Nanobody design against a Cas6 C-terminal domain-containing protein

The target is the CRISPR associated protein Cas6 C-terminal domain-containing protein from Eubacteriales.

Target sequence: MAQHFKKYLCDEKTEYLKSLTIEEKTLPKKHIEKIYSITPCVIKTAMGYWKGNLSLDDYENRIKSNLIKKYNQFLQTEIDENFPIYNFIAFDNKKPVSTVVKDVELLGDKVTLVISDDEESQKLAYLALGTGIGESNSRGCGFVNFRYL

Starting nanobody, numbered sequentially rather than by an antibody scheme: QVQLVESGGGLVQAGGSLRLSCAASERIDDTYIMGWFRQAPGKEREFVAAISWSNGRTDYADSVKGRFTISRDNNKNTISLQMNSLKPEDTAVYYCAAGDIFAGGSYSDWFTHWGQGTQVTVSS

In silico complex, binder last:
């Protein structure tokens, strides 16, 4: 689960020892600076690879909507979409990145998302560490790593 | 191809304000991010602020949040950096930068076009 993953990746036990050492006193809040693809992020279109078929705005809306749906399904909520999740997206690939599952080629991208500092965006970023971003996560697509601030 | 020219640097006392400007020589593509970096003597160039050309979303280094404001003027092909509550540690050469989100690489590798820099000196 995302909470167990978060707990093991974050040094949460030092909270009990707050203000006992200079190291613990100076530790920042555990905000995610960015998440980045370790497997291709896939957004499927009827015409194949998204570039040339979706605008960048449509692609970004698909990324955001997909993650909000995962959040709502996982927590059985209906959160508002009035927050950015991330401020910037970059594409770390110059050409589409392929992955093949049972003779079907999926084309995706290696993306980096610079995560927004607000609480709602941070919750979505932490969820993404467990669920991945984009589509076909059950086929291994869209898994990410991260970096703290 | 794209040339960036900074202006507005100078000497200011701590607590003061400066406004930097950066003009691009030609129209900036909507896929571009523009921003400011700075380099103090003997240190690595560091990120200060960035703005998306298409939608105006911004990001800031923690050291300048709440004090600096980046803005854009698409009609004039410029970005600006309003620097308030300046501190001596803000002393640096400030560089305007621009890059395409499809250029690949890390965040700093996105910026492929750089200005020559403008000196900002904050005296105590």

Every structure and effect described here comes from a computer prediction of the interface, not from measurement.

The first design changes F to W at position 102, in the binder's CDR3, and is predicted to diminish binding sharply. F102 rests against the target's W50, K51 and F91, whereas the tryptophan variant has no reliable placement. The larger ring may not fit this mostly aromatic site.

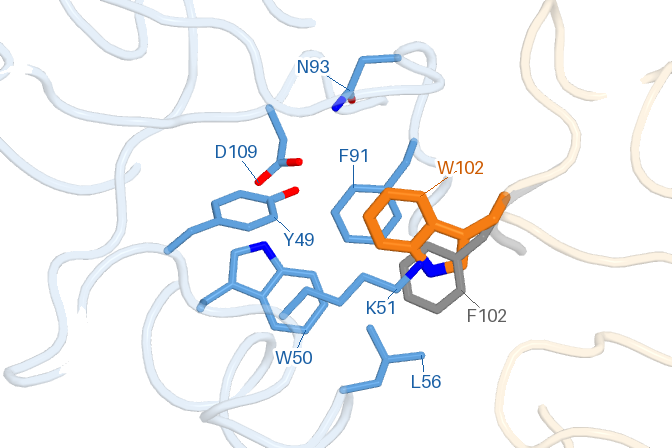
F to W at position 102 near target W50, K51 and F91, with the old side chain gray, the new one orange and target residues blue. The close-ups each come from a single predicted structure, whose polar contacts are dashed; some don't hold up in repeat predictions, and the text doesn't count them.

Changing Y to F at position 107 is predicted to boost binding, and this design becomes the current lead. Both rings contact the target's V114, and the binder's I101 gains a contact with target A90. Losing the hydroxyl plausibly suits the nonpolar valine.

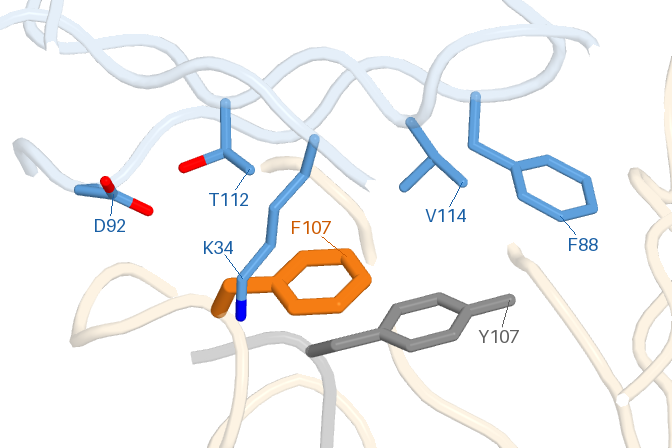
Y to F at position 107, with target K34, F88 and V114.

With W to S at position 110, predicted binding stays about the same. Tryptophan covers the target's A90, T112 and V114, while serine only grazes A90. The binder's I101 loses target A90, but its F107 picks up target F88, which may compensate. The current lead keeps W110.

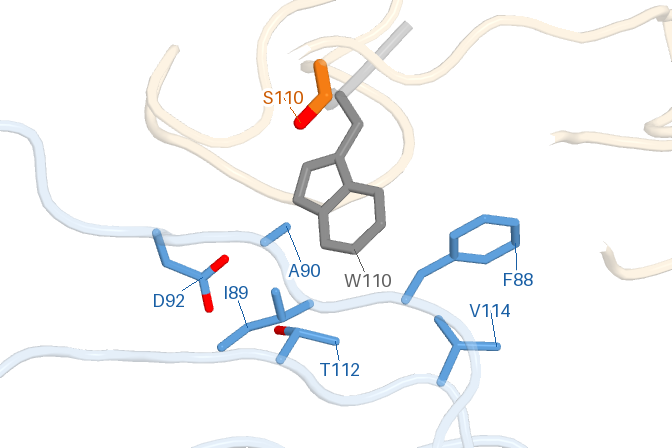
W to S at position 110, with target A90, T112 and V114.

The replacement of F to V at position 102 is predicted to diminish binding greatly. The complex can no longer be modelled with confidence. A short, branched side chain probably cannot span the target's W50, K51 and F91 as the ring does.

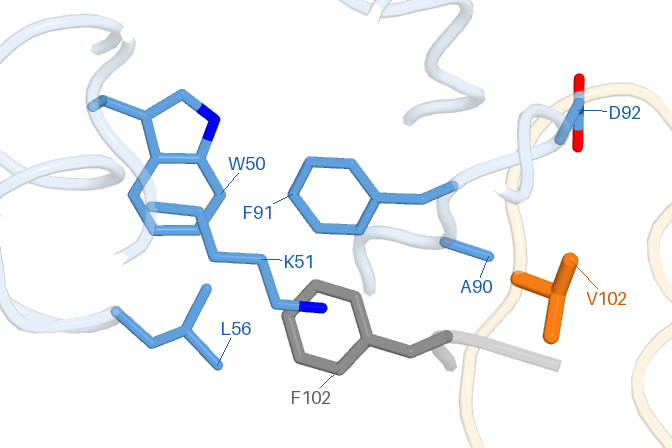
F to V at position 102, overlaid on the earlier pose beside target W50, K51 and F91.

Next comes F to Y at position 102, which is also predicted to diminish binding severely, leaving the pose uncertain. Tyrosine adds only a hydroxyl, so the site formed by the target's W50, K51 and F91 appears selective for both shape and polarity.

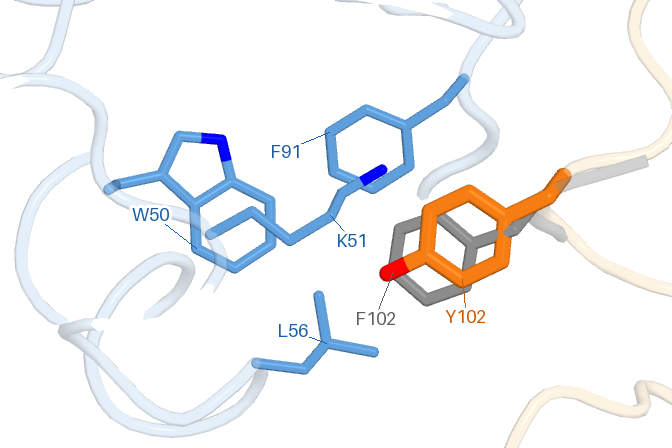
F to Y at position 102, with target W50, K51, L56 and F91.

In CDR2, R to I at position 57 is predicted to diminish binding steeply. Although near the like charge of the target's K64, arginine hydrogen bonds to the backbone of target Y86 and lies against N87. Isoleucine's side chain cannot make that bond, which may be why no dependable pose emerges.

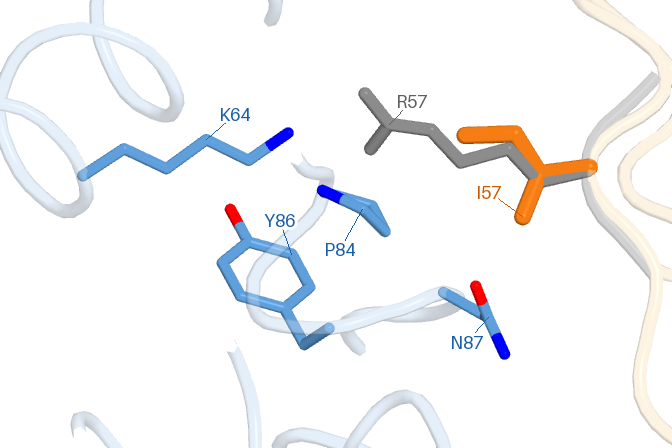
R to I at position 57, overlaid on the earlier pose beside target K64, Y86 and N87.

Pairing T to R at position 58 with S to R at position 106 leaves predicted binding essentially unchanged. Position 58 trades a backbone hydrogen bond to the target's N87 for glancing contact with N87 and F88. Position 106 loses its faint touch on target D92, and the binder's W110 loses target V114. Neither arginine finds a firm partner, and the pair is not kept.

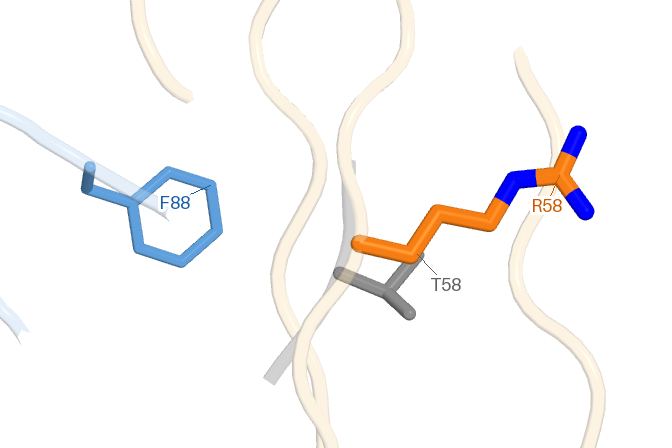
T to R at position 58, with target F88.

Together, G to F at position 99 and G to R at position 105 are predicted to boost binding, and both enter the current lead. F99 reaches the target's A90, where glycine had no lasting contact. R105 only brushes target F91 and D92, giving up glycine's backbone hydrogen bond with D92, and the binder's T58 loses its bond to target N87. Added nonpolar contact may outweigh these losses, but neither replacement is tested alone.

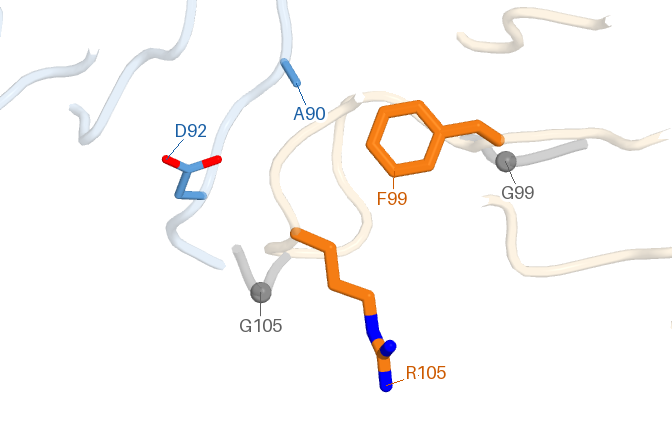
G to F at position 99 and G to R at position 105, with target A90 and D92.

A design combining F to H at position 99 and I to L at position 101 is predicted to diminish binding heavily. In the current lead, F99 meets target A90, while I101 contacts target I89 and F91 and pairs with the F91 backbone. The variant cannot be placed reliably. A more polar ring, altered branching or both could be responsible.

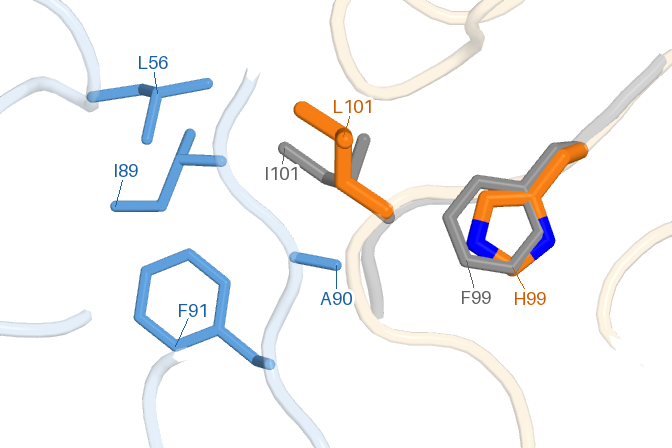
F to H at position 99 and I to L at position 101, overlaid on the earlier pose beside target I89, A90 and F91.

Changing G to D at position 104 along with F to L at position 107 is predicted to diminish binding sharply. Aspartate forms a salt bridge with the target's K94, but glycine's backbone bond to target F91 disappears. L107 makes a backbone hydrogen bond to target K34, where F107 has no stable contact in the current lead. The binder shifts and its F99 leaves target A90, so the new polar contacts seem a poor exchange for the old alignment.

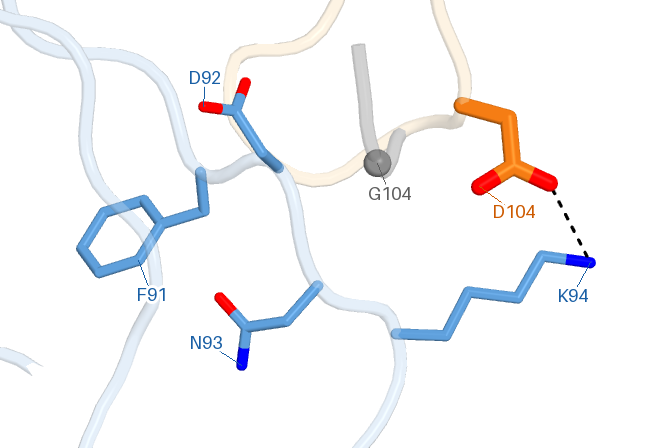
G to D at position 104, with target F91, D92, N93 and K94.

The replacement of S to P at position 108 is predicted to boost binding and is carried forward. Neither residue holds a contact with the target, but the binder's W110 now reaches target K34. Proline restricts the backbone and may steady CDR3 in a useful shape.

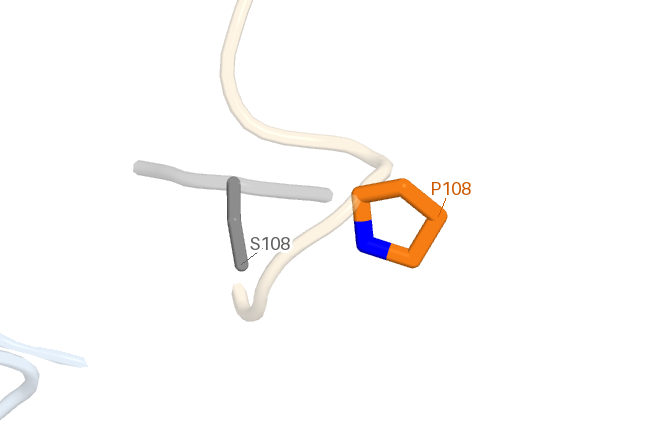
S to P at position 108, with the old binder overlaid on the new pose and no target residue close enough to draw.

Combining G to Q at position 104 with W to G at position 110 is predicted to diminish binding greatly. Glutamine lies along the target's D92, N93 and K94 but lacks the backbone bond to F91, and G110 abandons target K34, A90, T112 and V114. The binder's S54 gains a hydrogen bond to target E60, and its F107 moves from target K34 to F88 and V114. The earlier tolerance of serine at 110 casts suspicion on position 104, though glycine could also loosen the loop.

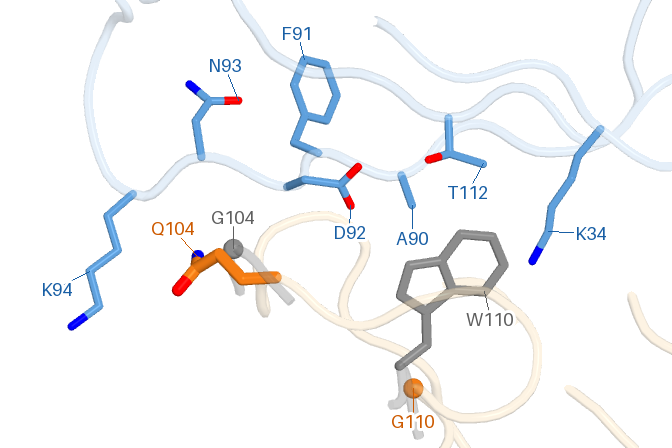
G to Q at position 104 and W to G at position 110, with target K34, A90, F91, K94 and T112.

Changing A to F at position 50 is predicted to diminish binding by a wide margin. Either side chain contacts the target's F88, and the binder's W110 loses target K34. The contacts alone do not explain so large an effect, though crowding around F88 is plausible.

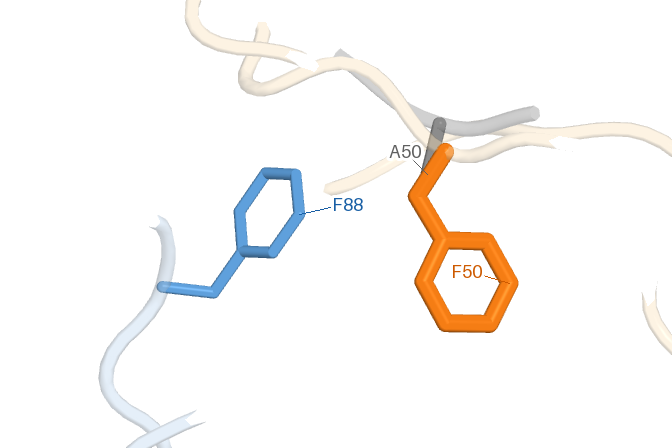
A to F at position 50, with target F88.

For T to Y at position 58, the prediction shows no real change, and threonine stays. Its backbone bond to the target's N87, present again in the current lead, gives way to light contact with N87 and F88. As with arginine, the side chain here seems to matter little.

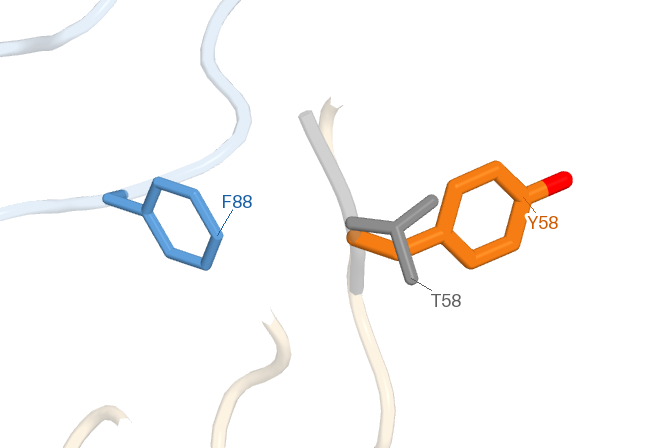
T to Y at position 58, with target F88.

A design with S to R at position 106 and F to Y at position 111 is predicted to boost binding and becomes the current lead. Arginine settles against the target's D92, which serine only skims, and the binder's F107 gains target R147. Neither residue at 111 engages the target steadily. Opposite charges may help at D92, but R106 brought no gain in its earlier pairing, so it cannot take sole credit.

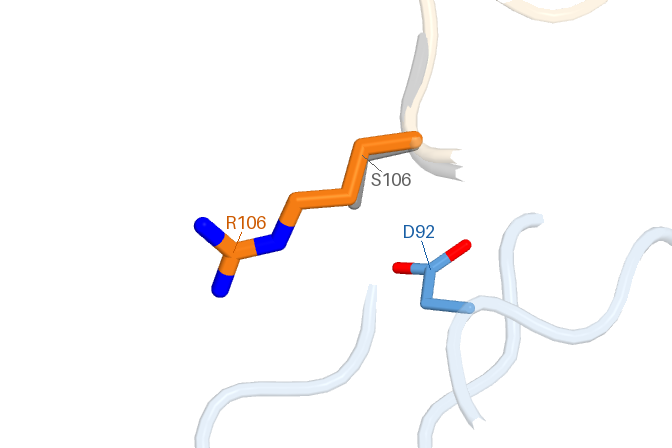
S to R at position 106, with target D92.

Taken together, D to G at position 59 and I to L at position 101 are predicted to diminish binding severely. Aspartate hydrogen bonds to the target's N87 and contacts F88, both of which glycine hardly reaches. Leucine keeps the contact and backbone bond with target F91 but exchanges I89 and A90 for L56. The pose moves, and the binder's R57 and T58 lose their hold on target N87. Either replacement could drive this.

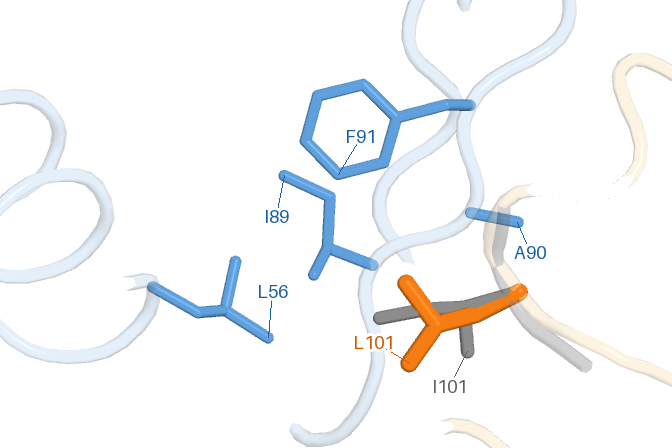
I to L at position 101, with target L56, I89, A90 and F91.

Changing I to W at position 33, in CDR1, and S to V at position 52, in CDR2, is predicted to diminish binding steeply. Both original residues sit against the target's F88, and the variant yields no trustworthy pose. The extra bulk may leave that ring too little room.

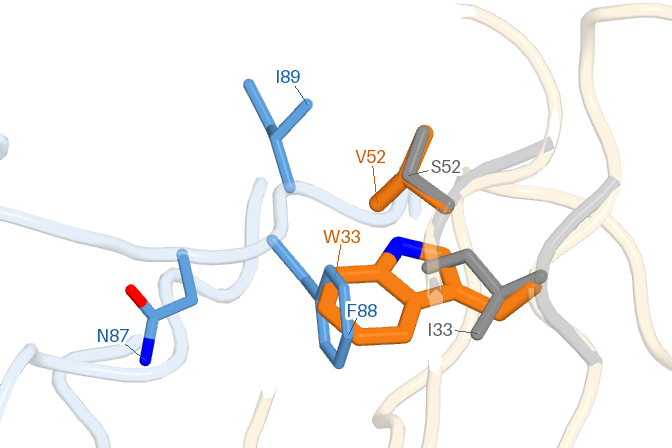
I to W at position 33 and S to V at position 52, overlaid on the earlier pose beside target N87, F88 and I89.

The best design overall carries F99, R105, R106, F107, P108 and Y111. Together these replacements are predicted to boost binding greatly over the start, and the interface is modelled with confidence.

Final sequence: QVQLVESGGGLVQAGGSLRLSCAASERIDDTYIMGWFRQAPGKEREFVAAISWSNGRTDYADSVKGRFTISRDNNKNTISLQMNSLKPEDTAVYYCAAFDIFAGRRFPDWYTHWGQGTQVTVSS

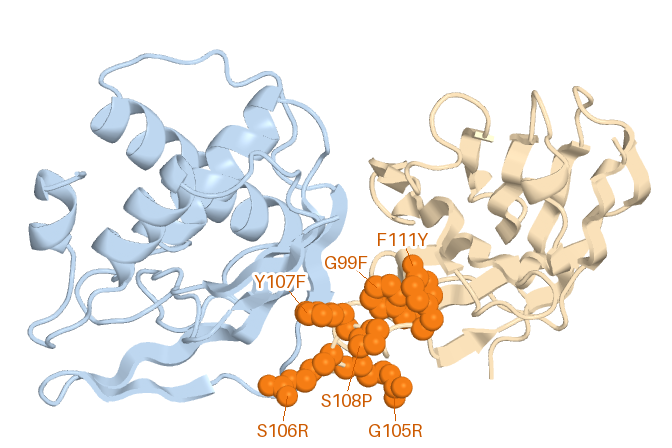
The final complex, with the target pale blue, the binder pale orange and side chains that differ from the start as orange spheres.

The predictions favor a binder whose CDR3 pairs with the backbone of the target's F91 through I101 and G104, and sets F102 against target W50, K51, L56 and F91. Tryptophan, valine and tyrosine are all worth avoiding at 102. Leucine at 101 and side chains at 104 also look unfavorable, although they appear only alongside other replacements.

Around the target's F88, the predictions favor the binder's modestly sized I33, A50 and S52 over bulkier choices. Beside them, they favor keeping the polar R57 and D59, which hydrogen bond to target Y86 and N87. The binder's K65 forms a salt bridge with target D117, but its importance is untested.

All the predicted gains come from CDR3 positions around these anchors: phenylalanine over tyrosine at 107, proline at 108, F99 with R105, and R106 with Y111. Position 58 tolerates large side chains without benefit, and W110, despite its broad contact, can give way to serine in an early design. The predictions favor refining this loop while preserving its backbone pairing with the target.